Student: The target is orotate phosphoribosyltransferase from a Nitrospirota bacterium.

Target sequence: MLSHPKYRRLLAELIADHLKGWDIQAVGGMEIGAIPIATAVADYVYDRTGGELRTFVVRKKPKDHGMKHAVEGAFESGDRVLVVDDVLTTGQATIDAITHARAAGLDVRHALVLVDRQEDGGRARVEALGVPLTSLLTLQDLKNLKGQPDP

Starting minibinder sequence: DDDDDDDDDELDRMLLAAAILLIAAVKALKNGDVDKASDLLDEAKELLKEASDENQELMEEFVDEFEEVIRRAEEKKKKKKKKKQ

Predicted complex (target, then binder):
């Protein structure tokens, strides 16, 4: 994904379809998985609309004291943000990203993950923080397509 | 310089690329384009061959389910084609 412009552009297009009406100012998440996702989305939005989504990253090992120092990037306190990640399992990485972003003063409006297996309870744990979660690929989506009637 | 901390946290780039392709394949199926979805699934499977065994296992369930979706959609197309003949 990271080194291949084809996959990076495709990812940005898929995510951008979901951003309509979300009113966010920045996109980011836990290093390292979120970084290429956030960058691709921000670049795509700029190319397509002139919109300027800023990006941020949440570090796994903060250099400084406290959770507010775990977040780096071009953000301002009160920014409305999207937290992204690649895979949702237990939800812990996404939960940590939300918690650290909030400690840095960010208003986390949504979370989005590429893959959600829906077997580990991760969605419920993330949503318990009051943050809506969008998952781009779930087994339920495939089961639903399998049962669709003929066109 | 800090070698051990970053090695265990590297993401498998083939896993991410495969996931993107499967997401696009779902979208293609929702648009009725079974051939495009099949091509995207095939590309995802090729990328997954280079992934670690753990990452392959993570995605294998999605691939297996997707193959069944494609199979059923292709059978429906063949039934429509035979009825026209």
């Amino acid at each position: 994904m990271l080194s291949h412009p084809k996959y990076r552009r495709l990812l940005a297009e898929l995510i951008a379809d979901h951003l309509k009406g979300w009113d966010i100012q920045a996109v980011g998440g836990m290093e390292i998985g979120a970084i290429p996702i956030a960058t691709a989305v921000a670049d795509y939005v700029y190319d397509r609309t002139g919109g300027e989504l800023r990006t941020f990253v949440v570090r796994k090992k903060p250099k400084d004291h406290g959770m507010k120092h775990a977040v780096e990037g071009a953000f301002e306190s009160g920014d409305r943000v999207l937290v992204v990640d690649d895979v949702l399992t237990t939800g812990q990485a996404t939960i940590d990203a939300i918690t650290h972003a909030r400690a840095a003063g960010l208003d986390v409006r949504h979370a989005l993950v590429l893959v959600d297996r829906q077997e580990d309870g991760g969605r419920a744990r993330v949503e318990a923080l009051g943050v809506p979660l969008t998952s781009l690929l779930t087994l339920q989506d495939l089961k639903n397509l399998k049962g669709q009637p003929d066109p | 310089d800090d070698d051990d901390d970053d090695d265990d946290d590297e993401l498998d780039r083939m896993l991410l690329a495969a996931a993107i392709l499967l997401i696009a394949a779902v979208k293609a199926l929702k648009n009725g384009d079974v051939d495009k979805a099949s091509d995207l699934l095939d590309e995802a499977k090729e990328l997954l061959k280079e992934a670690s065994d753990e990452n392959q296992e993570l995605m294998e369930e999605f691939v297996d389910e997707f193959e069944e979706v494609i199979r059923r959609a292709e059978e429906k197309k063949k039934k429509k084609k035979k009825k026209k003949q």

Tutor: All the structures and outcomes here are computed predictions, and none has been checked by experiment.

Student: With the starting binder as the template, what does D9W/E61V/K76H do?

Tutor: It performs about the same in silico, so the template stays. Binder position 9 trades a salt bridge with target K60 for packing on I32. V61 keeps contact with target L139 but loses the salt bridge to R117, and H76 gives up one to target D150. The new packing may offset the lost charge pairs.

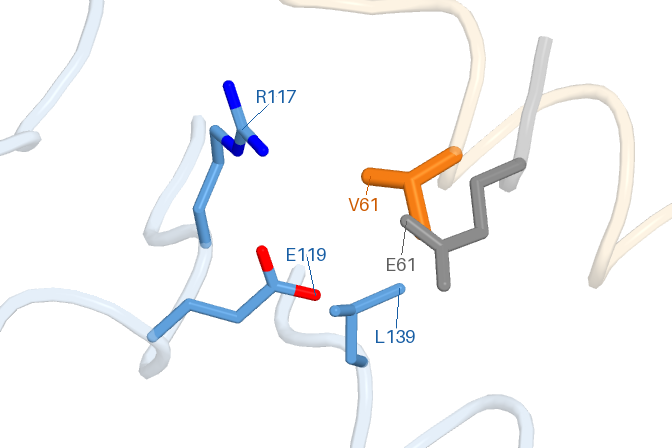
E61V beside target R117, E119 and L139, with the old side chain gray, the new one orange and target residues blue. Here and below, any dashes link polar atoms that lie close in one sampled model; some don't hold up in repeat predictions, and the text doesn't count them.

Student: What about I23F/E61F?

Tutor: This variant underperforms badly in silico. In the template, I23 on the binder's first helix nestles against target L14, L114, L136 and L137, while E61 on the third helix pairs with target R117. The variant cannot be placed reliably. Phenylalanine may crowd that leucine cluster, but either mutation could be responsible.

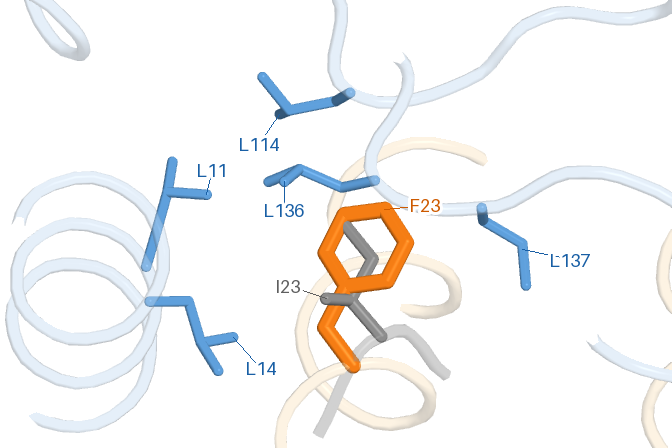
I23F among target L11, L14, L114, L136 and L137.

Student: How does I20V/I23Y/E43P/E65I fare?

Tutor: It is expected to be a far weaker binder, and its position on the target is uncertain. The mutations put several contacts at risk: binder I20 on target Y7, L10 and L11, binder I23 in the leucine cluster, and the salt bridges from E43 and E65 to target K6 and K146. Proline could also disrupt the second helix.

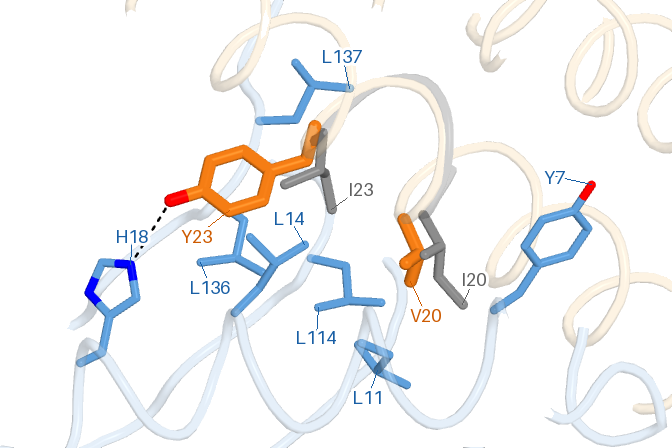
I20V/I23Y near target Y7, L11, L14, L114 and L137.

Student: And L11D/F66L?

Tutor: The modelled interface improves, and this variant becomes the template. Binder L11 lies against target D86, whereas D11 has no stable partner. L66 packs on target L142 just as phenylalanine does. Elsewhere, binder L15 and A19 gain contacts with target V87 and L114, while some packing on target Y7 goes. The helices may settle more favorably, though neither mutation can be credited alone.

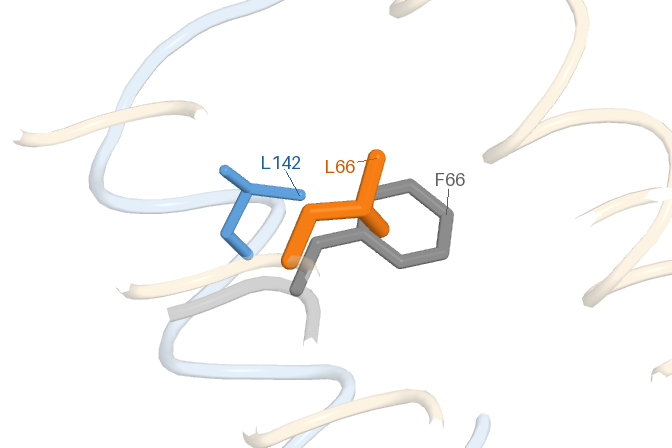
F66L beside target L142.

Student: What happens with E43I/E65F?

Tutor: The modelled interface deteriorates sharply, leaving no dependable arrangement. Binder E43 only grazes target Y7 in the template, but E65 packs on target L142 and forms a salt bridge with K146. Losing that charge pair is a plausible cause, although E43I may contribute.

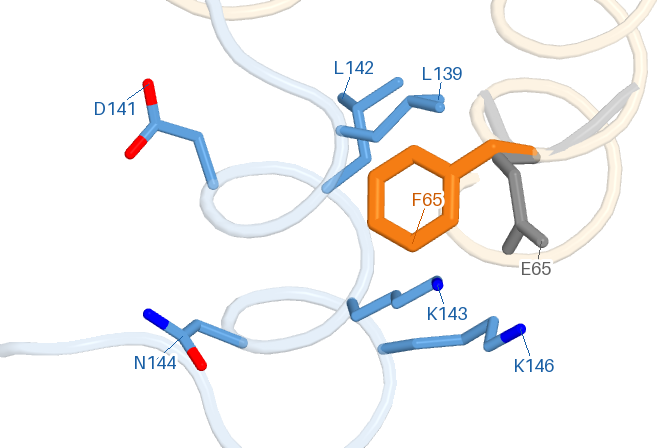
E65F, overlaid on the template's pose, near target L142, K143 and K146.

Student: What do the predictions say about L16M/L47F/E68D?

Tutor: It underperforms the template in silico. Binder L16 packs on target P36 and I37, while M16 meets G33 and I37 instead. F47 just brushes target S3, and D68 adds a salt bridge to target K146. Perhaps leucine fits better at position 16; the extra charge pair is not enough to rescue the combination.

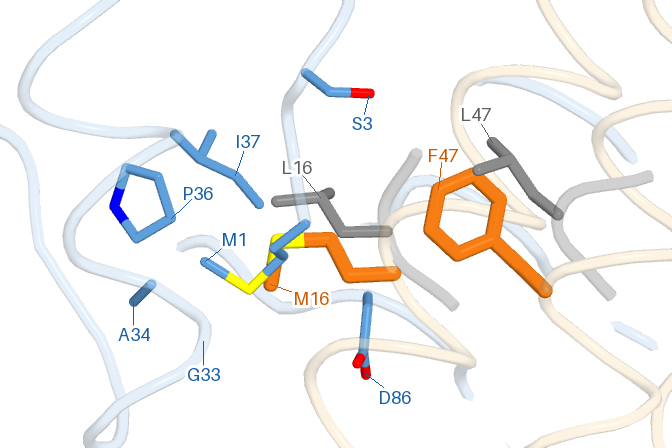
L16M/L47F with target S3, G33, P36 and I37.

Student: What is the effect of L21S/R72K?

Tutor: Predicted binding is essentially unchanged, and the template is kept. Serine at binder position 21 gives up leucine's packing on target Y7, while K72 preserves arginine's hydrogen bond to the backbone of target K146. This suggests that the leucine's contact is dispensable.

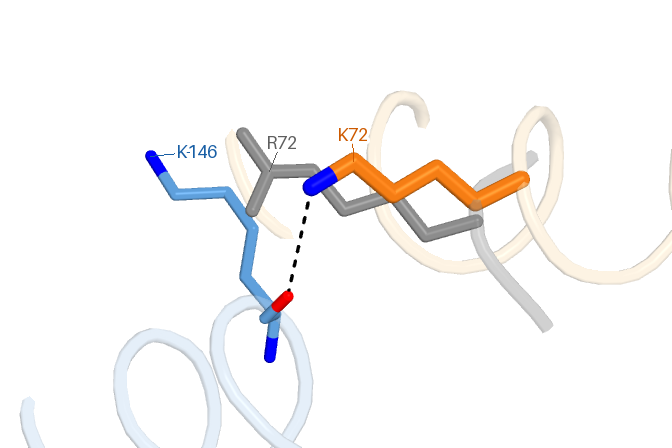
R72K beside target K146.

Student: How about L16I/F62L/L66Y?

Tutor: A much weaker binder is expected. Binder F62 spans target V115, R117, L137, T138, L139 and L142, and leucine there reaches only L137 and L139. The binder shifts, with I16 now against target D86, V87 and L114, and Y66 still on L142. Losing the broadly packed ring may remove an anchor, but the other mutations could matter too.

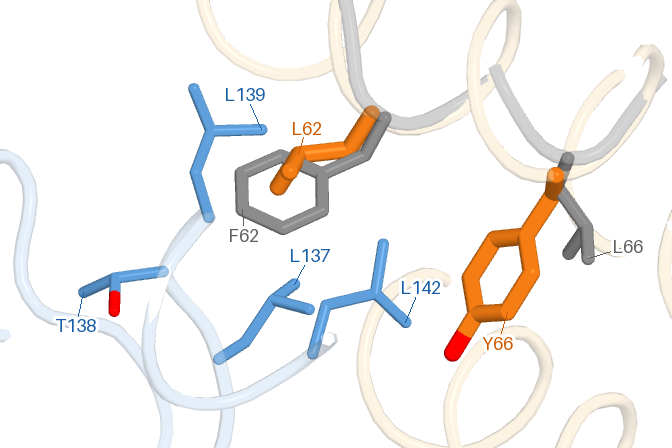
F62L/L66Y near target L137, T138, L139 and L142, with the old binder overlaid on the new pose.

Student: Where does E10A/L15K/I23L/E43G land?

Tutor: Level with the template in silico, so it is not carried forward. Binder L23 still packs on target L114 and L136, and K15 keeps contact with target V87 while adding a salt bridge to D86. Binder positions 10 and 43 have little contact to lose. The leucine cluster seems to accept another aliphatic side chain of the same size.

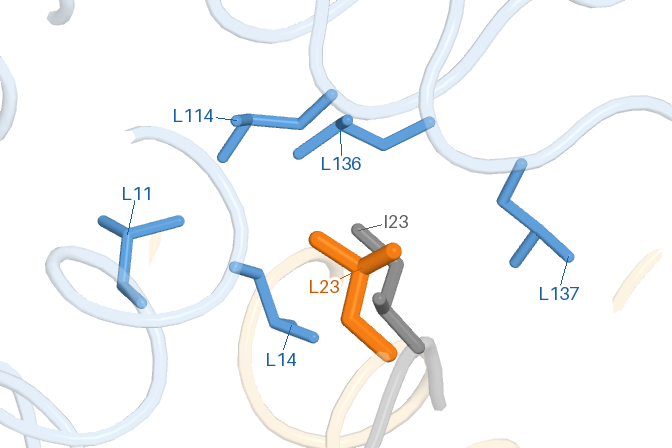
I23L among target L14, L114, L136 and L137.

Student: What if I23L comes as part of A19F/I23L/F62Y?

Tutor: Then the modelled interface deteriorates. Binder L23 retains the isoleucine's contacts, and position 19 moves from target L114 to V87, V115 and L137. Y62 keeps only target L139 and L142 from the phenylalanine's patch. F19 may compete for that space, or the tyrosine hydroxyl may fit poorly.

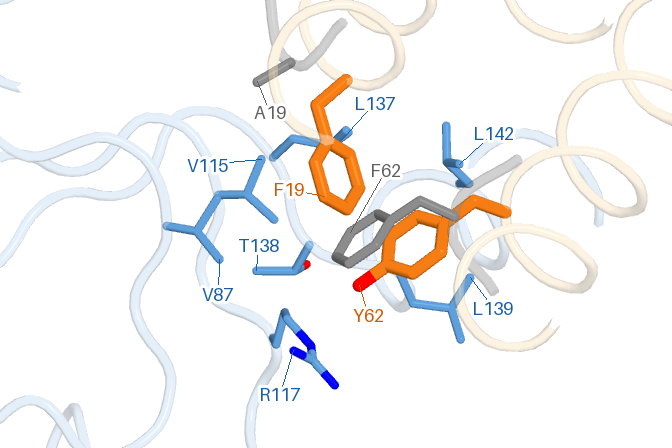
A19F/F62Y with target V87, V115, L137, L139 and L142.

Student: What comes of M14Q/L21F/E43D/F62N?

Tutor: It underperforms by a wide margin in silico. The binder sits differently, and N62 leaves the phenylalanine's patch to touch target L145 and hydrogen bond to the backbone of L142. Binder Q14, F21 and D43 gain contacts near the target's N-terminus, without making up the difference. A small polar residue probably cannot replace the ring's packing, though this variant does not isolate it.

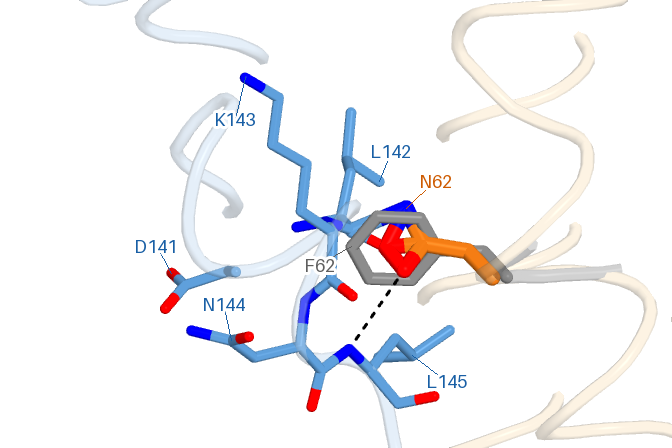
F62N near target D141, L142 and L145, with the old binder overlaid on the new pose.

Student: And I20T/L21N/E61R?

Tutor: This one is expected to be a stronger binder, and it becomes the template. Binder R61 keeps the packing on target L139 and adds a salt bridge to E119, despite lying near the positive K143. Position 20 exchanges target Y7 for L10 while staying on L11, and N21 makes only light contact. Pairing with the target's acid is an appealing explanation, but the two polar mutations may share the credit.

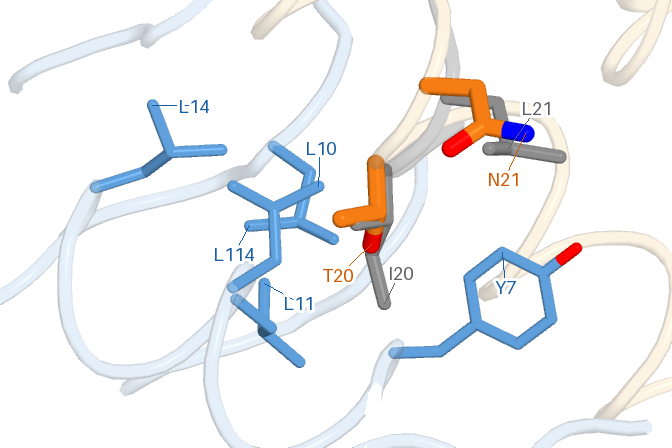
I20T/L21N beside target Y7, L10 and L11.

Student: How does I23F/A24G/K30R compare with that?

Tutor: The modelled interface deteriorates greatly. Binder F23 touches target L14 and L136 but loses L114 and L137. G24 gives up alanine's packing on target L10, and R30 trades packing on target L145 for a salt bridge to D141. The ring may again be too bulky for the cluster, and glycine tends to destabilize helices.

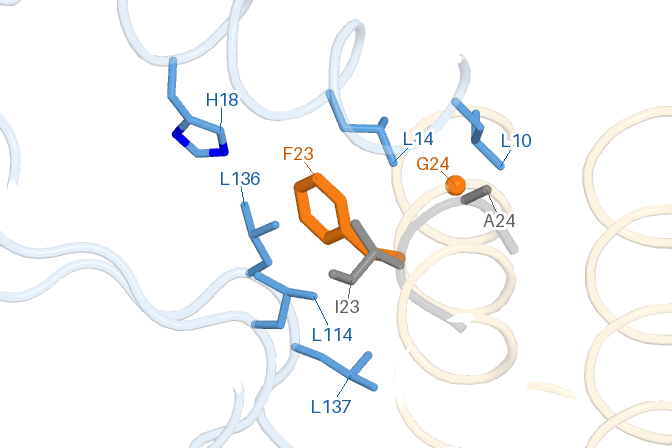
I23F/A24G with target L10, L14, L114, L136 and L137.

Student: What does R13G/E57K/E65D/R72L give?

Tutor: No appreciable change in silico, so the template stands. Binder D65 preserves the salt bridge to target K146 and the packing on L142. Positions 13 and 57 have little or no contact either way. L72 loses the hydrogen bond to the target's K146 backbone, which therefore looks nonessential.

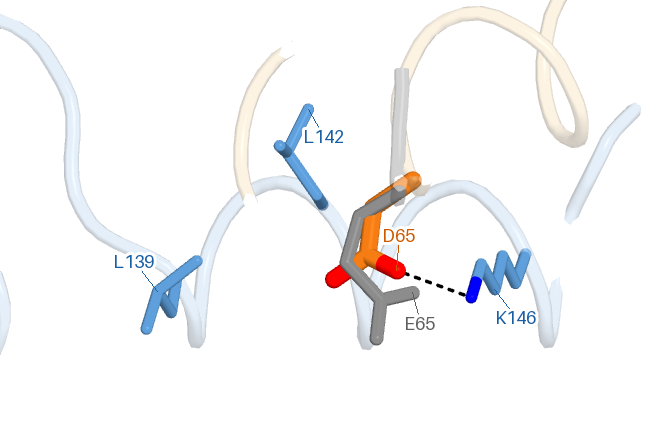
E65D near target L139, L142 and K146.

Student: And I23E/F62Y/K76V/K80F?

Tutor: It is expected to bind far more weakly, and the binder moves on the target. E23 puts a charge among the target's leucines, close to the similarly charged D141, while Y62 loses target V115 and R117. V76 and F80 pack on target P151, but the salt bridge to D150 is gone. Adding polarity at both hydrophobic patches is the likeliest problem.

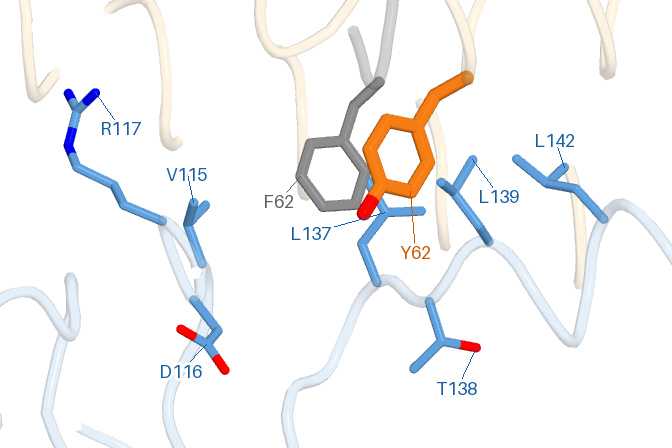
F62Y with target V115, R117, L137, L139 and L142.

Student: What is predicted for E10R/K30R/L66Y/R72K?

Tutor: It underperforms heavily in silico, and the contacts do not readily explain why. Binder R30 swaps target L145 for a salt bridge to D141, Y66 stays on target L142, K72 loses its backbone hydrogen bond to target K146, and R10 has no lasting contact. K30R and L66Y each appear in an earlier, much poorer variant, so both are suspects.

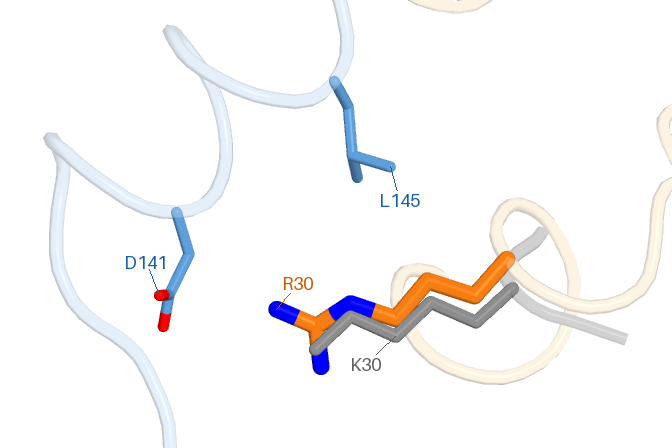
K30R beside target D141 and L145.

Student: What about L58I/E65D?

Tutor: The modelled interface holds steady, and the template is unchanged. Like leucine, binder I58 packs on target R117 and hydrogen bonds to it through the backbone, and it also reaches V87. D65 again keeps the salt bridge to target K146. Both look like conservative replacements.

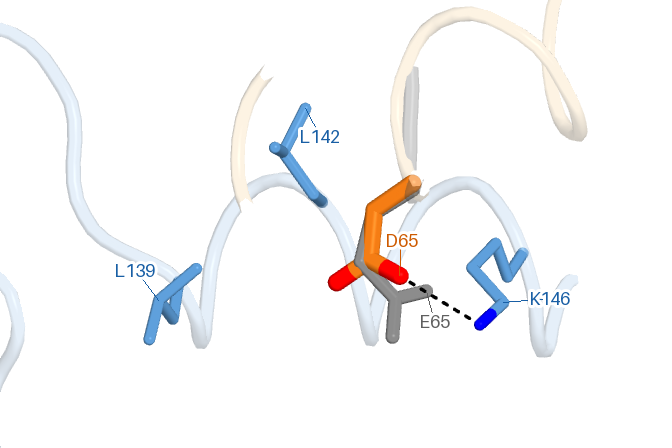
E65D with target L139, L142 and K146.

Student: And the same pair within D12L/A17I/L58I/E65D?

Tutor: That variant outperforms the template in silico and replaces it. Binder D12 scarcely reaches target I32, whereas L12 packs on I32, G33 and P36, a largely nonpolar surface that should suit leucine. Binder I17 contacts target Y7, as alanine does. Since L58I/E65D alone is neutral, the gain probably comes from D12L, A17I or both, with the contacts pointing toward D12L.

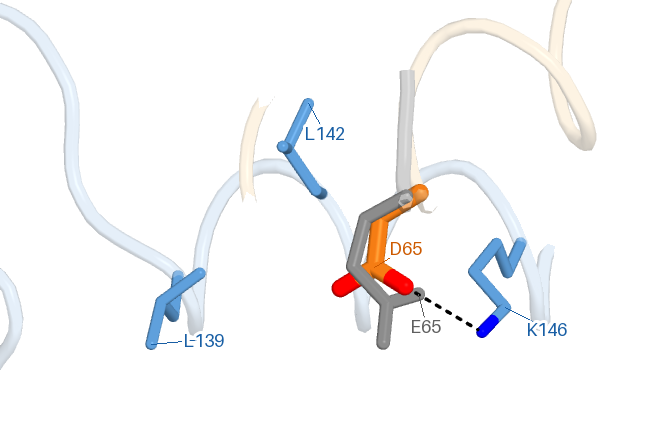
E65D alongside target L139, L142 and K146.

Student: What does L12D/L22Y/V69E do?

Tutor: A far weaker binder is expected, with no trustworthy placement on the target. The mutations alter three nonpolar contacts: binder L12 on target I32, G33 and P36, binder L22 on target L137, and binder V69 on target L145 and K146. Charge or bulk could upset any of them, so the reversal at position 12 cannot take all the blame.

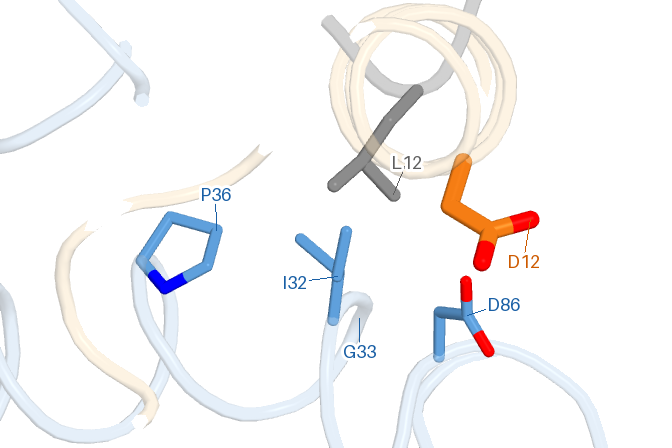
L12D, overlaid on the template's pose, near target I32, G33, P36 and D86.

Student: Which design is best overall?

Tutor: The template carrying L11D/D12L/A17I/I20T/L21N/L58I/E61R/E65D/F66L. It far outperforms the starting design in silico, and its interface is predicted with confidence.

Final sequence: DDDDDDDDDEDLRMLLIAATNLIAAVKALKNGDVDKASDLLDEAKELLKEASDENQEIMERFVDDLEEVIRRAEEKKKKKKKKKQ

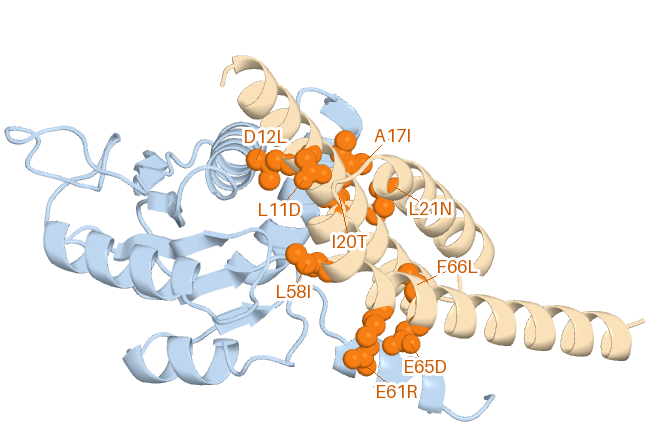
The final complex, with the target pale blue, the binder pale orange and side chains that differ from the start as orange spheres.

Student: So what does this target want from a binder?

Tutor: The predictions favor hydrophobic packing from the binder's first and third helices. Position 23 suits isoleucine or leucine against the target's leucine cluster around L114 and L136. Position 62 suits phenylalanine, spread across target V115, R117 and the stretch around L137 and L139. Around these, the best design has leucines at 12 and 16 near target P36, and L66 and V69 against target L142 and L145.

Charged residues are favored where they find a partner: arginine at binder position 61 for target E119, and glutamate or aspartate at 65 for target K146. Binder K27 also pairs with target D17, though it is never varied. Positions 20 and 21 can accept small polar residues.

The predictions argue against aromatic or charged residues at binder position 23, any of the tested replacements for F62, and, more tentatively, tyrosine at 66 or arginine at 30. These lessons are inferred from combined mutations, but they suggest preserving the hydrophobic fit first, because an added salt bridge repeatedly fails to rescue a variant that loses packing.